# Tuning a minibinder against PrtN

The target is PrtN, a pyocin activator protein from Pseudomonas. The site is a largely polar patch of helices and loops, with a tryptophan, a histidine, a glutamate and several positively charged side chains.

Target sequence: MQEHIEIETLASELEDDLVDRYGLMLGSTALWRELGYASHEAFRKAKQRGRIEVPLFDVPNRRGSFALSKEVATWIAKQRFAPAKQADAMQKEAH

Starting minibinder, 90 residues: SLEYYRYRYREFKKALPTMENKKDNALNFLFELYEEVGSEQDAASLEFAAFVLRQALEFNDPGDREEVKSDLYEVLDELEKARREEAAAQ

Predicted starting complex, target first:
């Protein structure tokens, strides 16, 4: 219960920050940096391998992948309170 | 604008010989530039986007090139379409 509330509070704060900086969605340049990947190539490899947990979508006539700021914020907040094993998996994908 | 994107590429080329972590930083820049210029949808911008992707291929390991080549073929198809549409509008 307390952990769930902390996740929701952090996710809301992160969403507000992401929306202020990027708007309602992130394009792949901001996206891989905010997801904590070491490089654009690391992100592209993780995406190719199906390792990106945040829902990704395409926008017509736009290059690269997009994600909703809300969903990125929620995912980050969940990682903050996740067990250490999940944090290790995220670091492996980011390189 | 296309002039702005070309300027950014020229500045990248000037920085390239002394760039730290050259492969990663060059690819970060080139993919970012491609995504920005490739979103302009006019033939001149798409032609430059294809050029930028060709430059990125020079930095990719052979095993990673197929995804970039797929993006390049897609851009080239869109470029052909944009050229036809612009010719028809003139």
């Amino acid at each position: 219960m307390q952990e769930h509330i902390e996740i929701e509070t952090l996710a809301s704060e992160l969403e507000d920050d992401l929306v202020d900086r990027y708007g309602l969605m992130l394009g792949s340049t901001a996206l891989w940096r905010e997801l904590g990947y070491a490089s654009h190539e690391a992100f592209r490899k993780a995406k190719q391998r199906g390792r990106i947990e945040v829902p990704l979508f395409d926008v017509p006539n736009r290059r690269g992948s997009f994600a909703l700021s809300k969903e990125v914020a929620t995912w980050i907040a969940k990682q903050r309170f996740a067990p250490a094993k999940q944090a290790d998996a995220m670091q492996k994908e980011a390189h | 604008s296309l002039e702005y994107y070309r300027y950014r590429y020229r500045e990248f080329k000037k920085a390239l010989p002394t760039m730290e972590n050259k492969k990663d930083n060059a690819l970060n820049f080139l993919f970012e530039l491609y995504e920005e210029v490739g979103s302009e949808q006019d033939a001149a911008s798409l032609e430059f986007a294809a050029f930028v992707l060709r430059q990125a291929l020079e930095f990719n390991d052979p095993g990673d090139r197929e995804e970039v080549k797929s993006d390049l073929y897609e851009v080239l198809d869109e470029l052909e379409k944009a050229r036809r549409e612009e010719a028809a509008a003139q």

Every structure and outcome here is predicted, and none is measured. The binder faces the site mainly with helices 2 and 4. Each design alters the current lead, initially the starting sequence. Residues belong to the binder unless labelled as the target's.

## Design 1

Q: In helix 2, L27 rests against target E41, and E32 against target T29. What follows from L27→M and E32→L?

A: Predicted affinity is lower, and no reliable complex emerges. A leucine may be a poor neighbour for the polar threonine, but either change could be responsible.

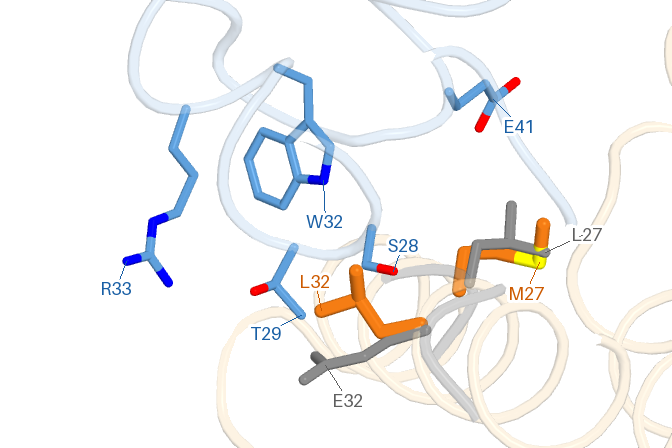
L27→M and E32→L near target T29, W32 and E41, with old side chains gray, new ones orange and target residues blue. Throughout, dashed lines are the polar contacts of just the one model drawn; the text follows the consensus of the predictions, so the two can differ.

## Design 2

Q: E78 in helix 4 forms a salt bridge with target R63. What does shortening it with E78→D do?

A: It brings a large predicted gain, and this becomes the current lead. D78 makes the same bridge, so the contacts alone do not explain the difference. Aspartate has one fewer rotatable bond and may give up less freedom on pairing.

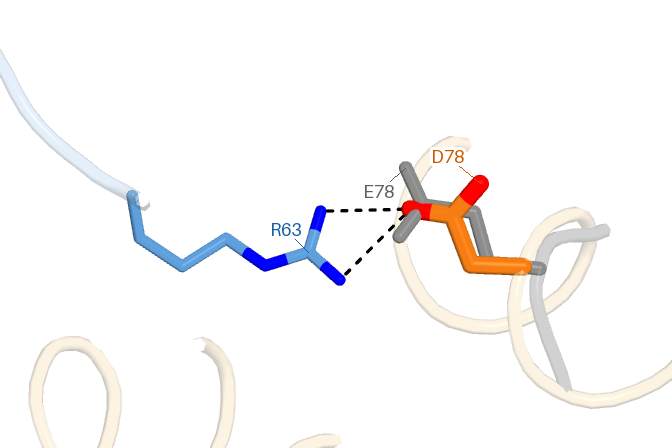
E78→D beside target R63.

## Design 3

Q: L27 meets target E41, F31 in helix 2 lies against target H40 and R44, and loop residue N60 grazes target E41. How do L27→G, F31→R and N60→T fare?

A: Predicted affinity is far lower, with no dependable placement of the binder. Glycine removes a side chain and tends to loosen helices, while arginine may be repelled by target R44.

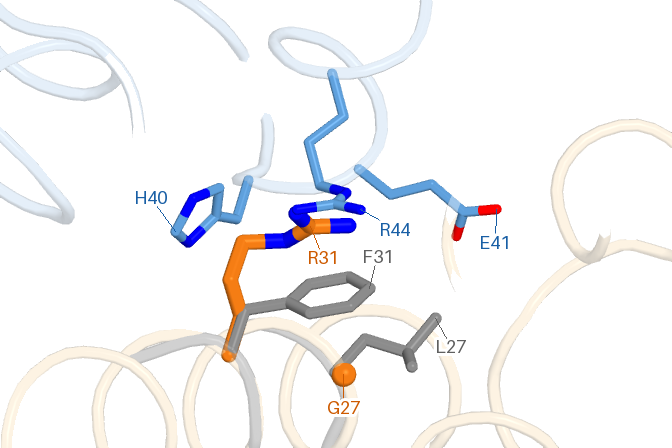
F31→R and L27→G, overlaid on the current lead's pose, near target H40, E41 and R44.

## Design 4

Q: In helix 2, N28 touches target W32 and S39 and hydrogen-bonds to the target's H40 backbone. Binder S39 touches target R62 and bonds to the backbone of target R63, a residue that V75 in helix 4 brushes. What about N28→T, S39→D and V75→Q?

A: A large predicted loss results, and the binding geometry is uncertain. The changes may disturb the hydrogen bonds to the target's backbone, which need precise reach and direction.

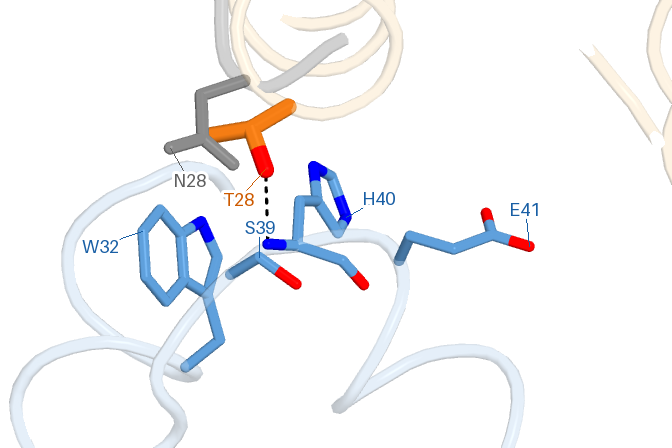
N28→T near target W32, S39 and H40.

## Design 5

Q: N60 only skims target E41 from its loop. Does N60→A alone matter?

A: Predicted affinity is lower. A60 has no persistent contact with the target, and the faint original contact does little to explain the loss.

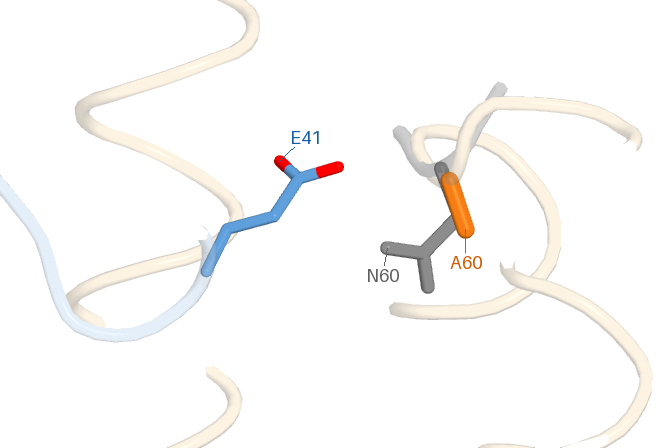
N60→A near target E41.

## Design 6

Q: F31 lies against target H40 and R44. E35 in helix 2 hydrogen-bonds to target S28 and H40 and touches target R63, while D71 in helix 4 pairs with target R44. What comes of F31→I, E35→T and D71→K?

A: The predicted loss is large, and no convincing complex forms. Lysine likely turns attraction to target R44 into repulsion, and the two β-branched residues may strain helix 2.

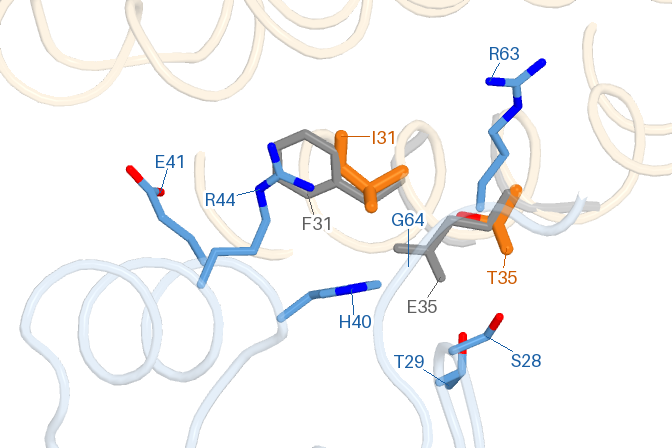
E35→T and F31→I, overlaid on the current lead's pose, near target S28, H40, R44 and R63.

## Design 7

Q: L27 contacts target E41, F31 contacts target H40 and R44, and L46 in helix 3 just reaches target R63. How does the binder take L27→Y, F31→M and L46→F?

A: Predicted affinity falls sharply, leaving no trustworthy pose. All three side chains remain largely hydrophobic, which suggests that shape matters at one or more of these positions.

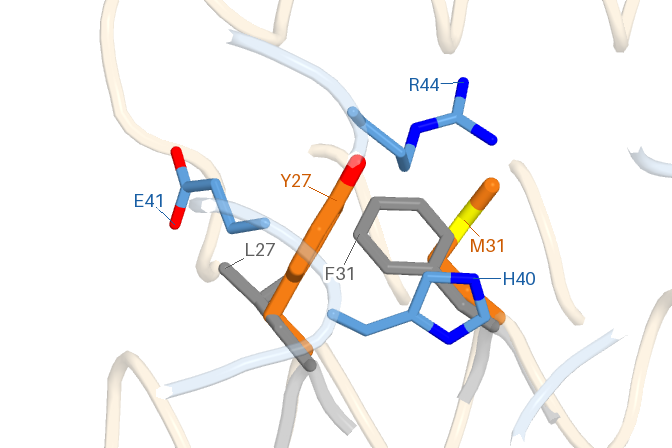
F31→M and L27→Y, overlaid on the current lead's pose, near target H40, E41 and R44.

## Design 8

Q: N28 sits against target W32, S39 and the H40 backbone. N60 and helix 4's D64 are near target E41, and D64 forms a salt bridge with target K45. What happens with N28→F, N60→A and D64→S?

A: This is a large predicted loss, with the binder's position unresolved. Phenylalanine's side chain cannot hydrogen-bond and may be too bulky here, though its effect is not isolated.

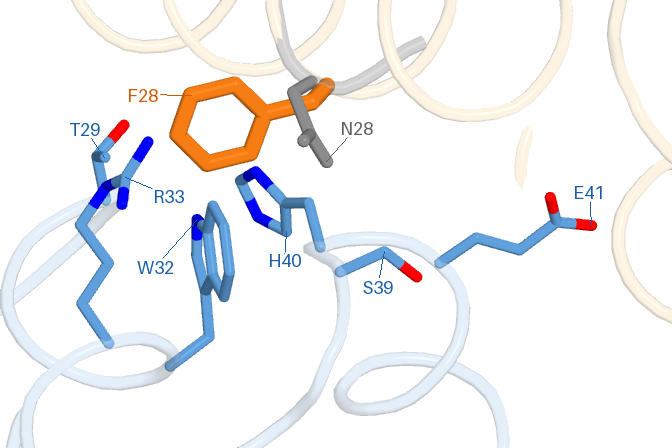
N28→F, overlaid on the current lead's pose, near target W32, S39 and H40.

## Design 9

Q: N28 bonds to the target's H40 backbone, E35 bonds to target S28 and H40, and D64 pairs with target K45 close to the like-charged target E41. What do N28→D, E35→Y and D64→S yield?

A: Predicted affinity is higher, and all three changes pass into the current lead. D28 keeps the asparagine's contacts. Y35 spreads over target S28, H40, R63 and G64, hydrogen-bonding to the histidine. S64 and N60 both bond to target E41, and binder D24 no longer sits close to that charge, although binder S39 loses its backbone bond. Broader packing and reduced repulsion may both help, but no single change can take the credit.

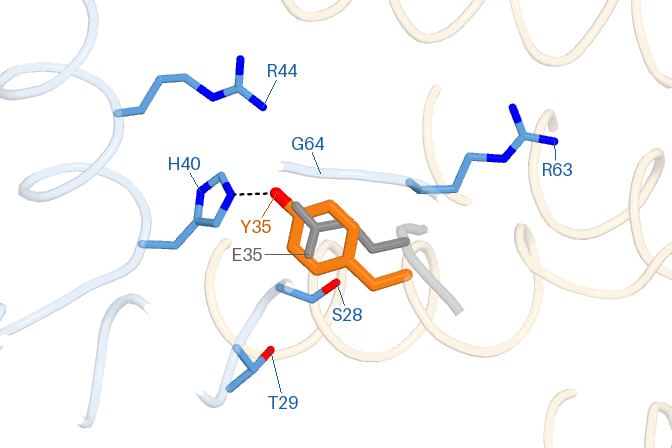
E35→Y among target S28, H40, R63 and G64.

## Design 10

Q: Along helix 2, D24 touches target S39, D28 meets target W32, S39 and H40, and binder S39 touches target R62. Where do D24→E, D28→H and S39→Q lead?

A: To much lower predicted affinity and no credible docking. Each replacement is larger, so crowding is a plausible cause.

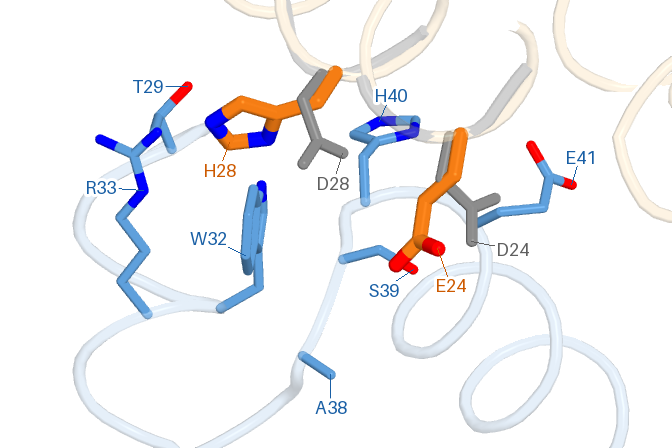
D28→H and D24→E, overlaid on the current lead's pose, near target W32, S39 and H40.

## Design 11

Q: Target R63 contacts Y35's side chain, the backbone of G38 in helix 2 and the charge of D78. What is the effect of Y35→E, G38→A and D78→E?

A: The predicted loss is large, and the complex cannot be placed reliably. Undoing design 2 probably contributes, and alanine's methyl group may hinder the arginine's approach.

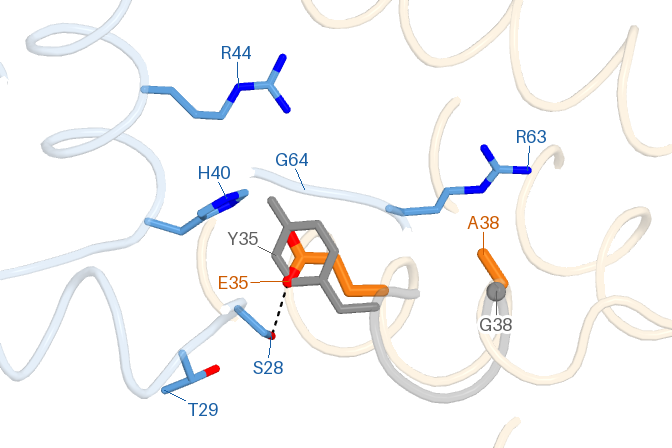
Y35→E and G38→A near target S28, H40 and R63.

## Design 12

Q: Y35 covers target S28, H40, R63 and G64. How does another ring, Y35→H, compare?

A: Predicted affinity is far lower. H35 bonds to target S28 and touches target R63, but lets go of target H40 and G64. E32 also loses target T29, and N60 its bond to target E41. Histidine may suffer from offering neither tyrosine's reach nor glutamate's negative charge beside the arginine.

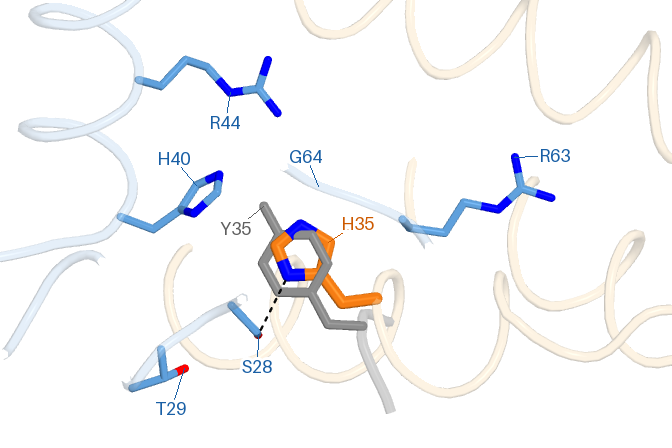
Y35→H among target S28, H40, R63 and G64.

## Design 13

Q: D24 touches target S39, while V68 and V75 in helix 4 lightly brush target R44 and R63, respectively. What do D24→H, V68→Q and V75→D do?

A: They produce a large predicted loss without a well-defined complex. Such light contacts explain little, but making both valines polar may weaken the binder's own packing.

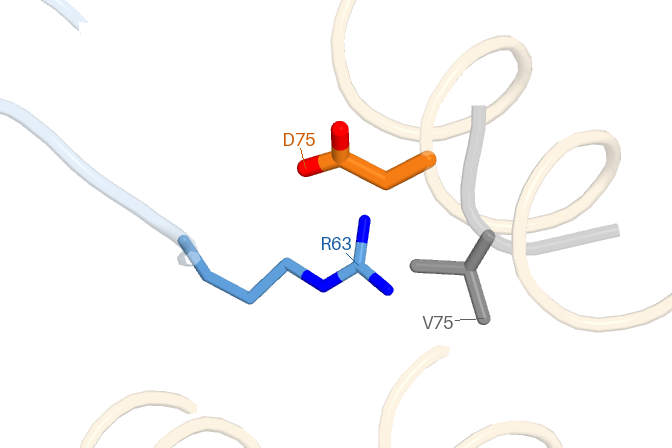
V75→D, overlaid on the current lead's pose, near target R63.

## Design 14

Q: Y35 hydrogen-bonds to target H40 and lies against target S28, R63 and G64. What if Y35→Q puts an amide there?

A: Predicted affinity drops steeply, and no reliable pose remains. Glutamine has neither the broad ring nor a negative charge, so hydrogen-bonding ability alone appears insufficient.

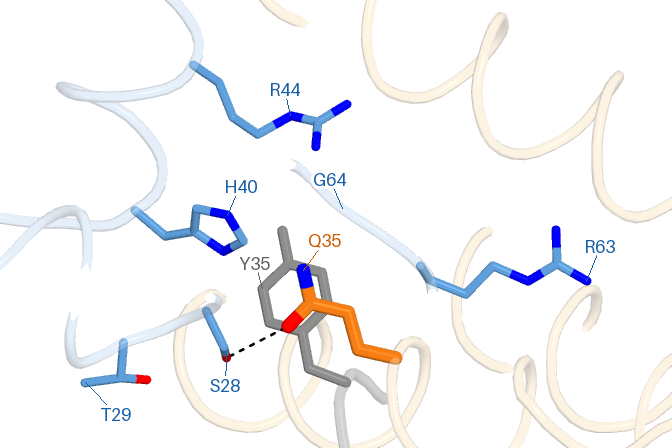
Y35→Q near target S28, H40, R63 and G64.

## Design 15

Q: D28 meets target W32, S39 and the H40 backbone, and N60 bonds to target E41. How do D28→N and N60→A turn out?

A: The result is a large predicted loss. N28 keeps the aspartate's contacts, but A60 has no lasting partner. F31 also loses target R44, and E32 loses target T29, suggesting that helix 2 sits less snugly.

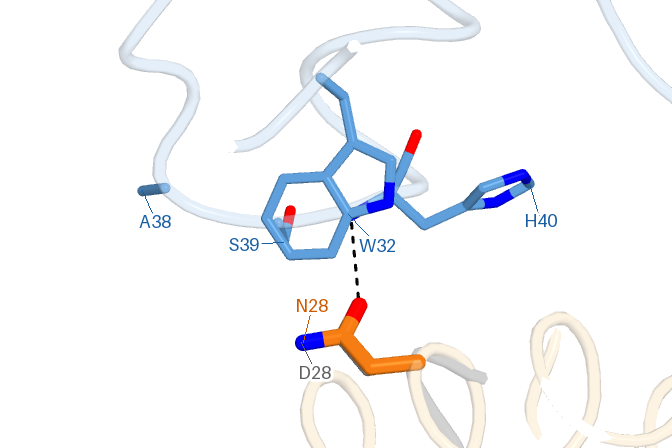
D28→N near target W32, S39 and H40.

## Design 16

Q: Y35 spans target S28, H40, R63 and G64, and binder S39 rests on target R62. What follows from Y35→E and S39→A?

A: Predicted affinity is lower. E35 bonds to target S28 and touches target R63, while A39 only grazes target N61 and R63. The backbone of loop residue D61 gains a bond to target E41, but E32 loses target T29. Removing both the ring and the serine hydroxyl may loosen the hold on the target's loop.

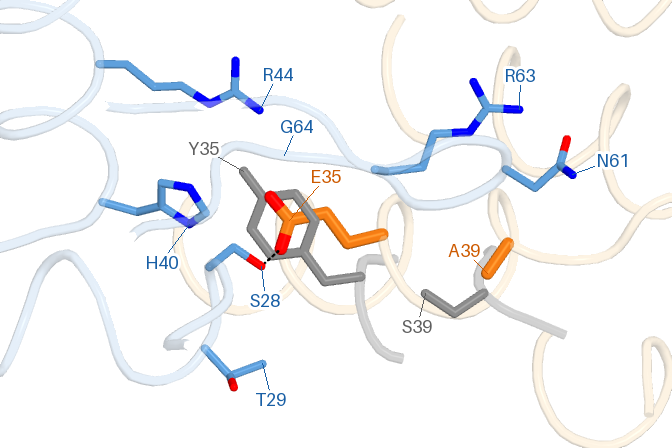
Y35→E and S39→A near target S28, H40, N61 and R63.

## Design 17

Q: Y35 spans the same patch, and N60 bonds to target E41. What follows from Y35→E and N60→A?

A: Predicted affinity is higher, making this the current lead. E35 lies against target R63, and A60 skims target E41. K23 in helix 2 gains a salt bridge to target E41, and binder S39 regains its bond to the target's R63 backbone. These may outweigh D24's renewed closeness to target E41 and the loss of helix 4's E67 bridge to target R44. Both changes appear earlier in designs with predicted losses, so their value seems to depend on the surrounding residues.

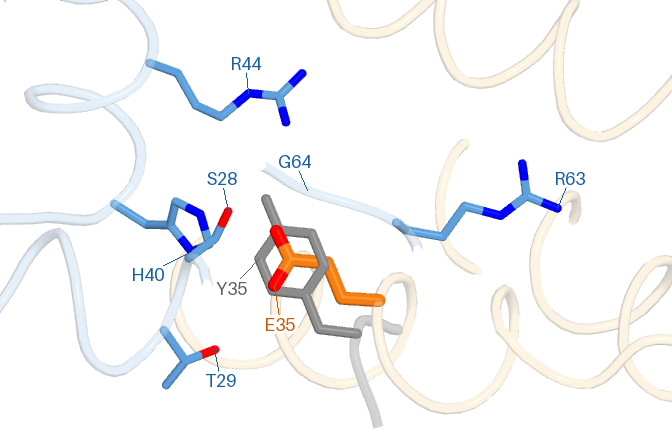
Y35→E near target S28, H40 and R63.

## What the predictions favor

Design 17 is the best overall, with far higher predicted affinity than the start. It carries N28→D, N60→A, D64→S and E78→D.

Final sequence: SLEYYRYRYREFKKALPTMENKKDNALDFLFELYEEVGSEQDAASLEFAAFVLRQALEFADPGSREEVKSDLYEVLDDLEKARREEAAAQ

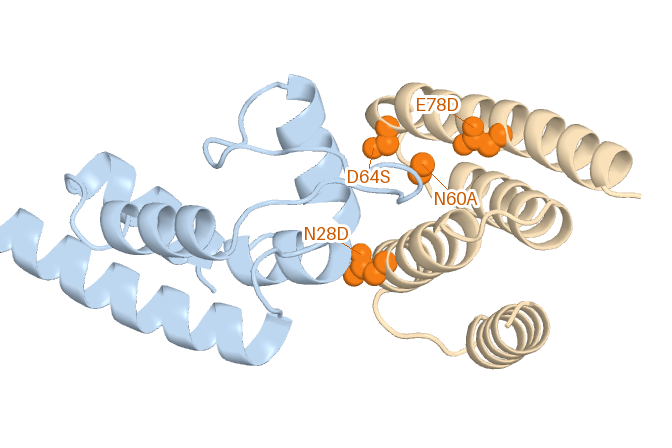
The final complex, with the target pale blue, the binder pale orange and side chains that differ from the start as orange spheres.

The predictions favor acids on helix 4 facing the target's arginines: D71 for target R44 and D78 for target R63. The short aspartate at 78 is the only predicted gain traced to a single change. On helix 2, Y34, E35, G38 and S39 also gather around target R63. Position 35 takes tyrosine or glutamate, depending on context, while histidine and glutamine each bring a large predicted loss.

The rest of helix 2 appears to suit leucine at 27, phenylalanine at 31 against target H40 and R44, and a compact aspartate at 28 bonding to the target's backbone, although this evidence comes from combined changes. Target E41 is met by the positive charge of K23 and hydrogen bonds from S64 and the backbone of D61, whose side chain pairs with target K45.

The predictions disfavor combinations that put a ring at 28, place positive charge opposite target R44, replace G38 or binder S39, or make the valines at 68 and 75 polar.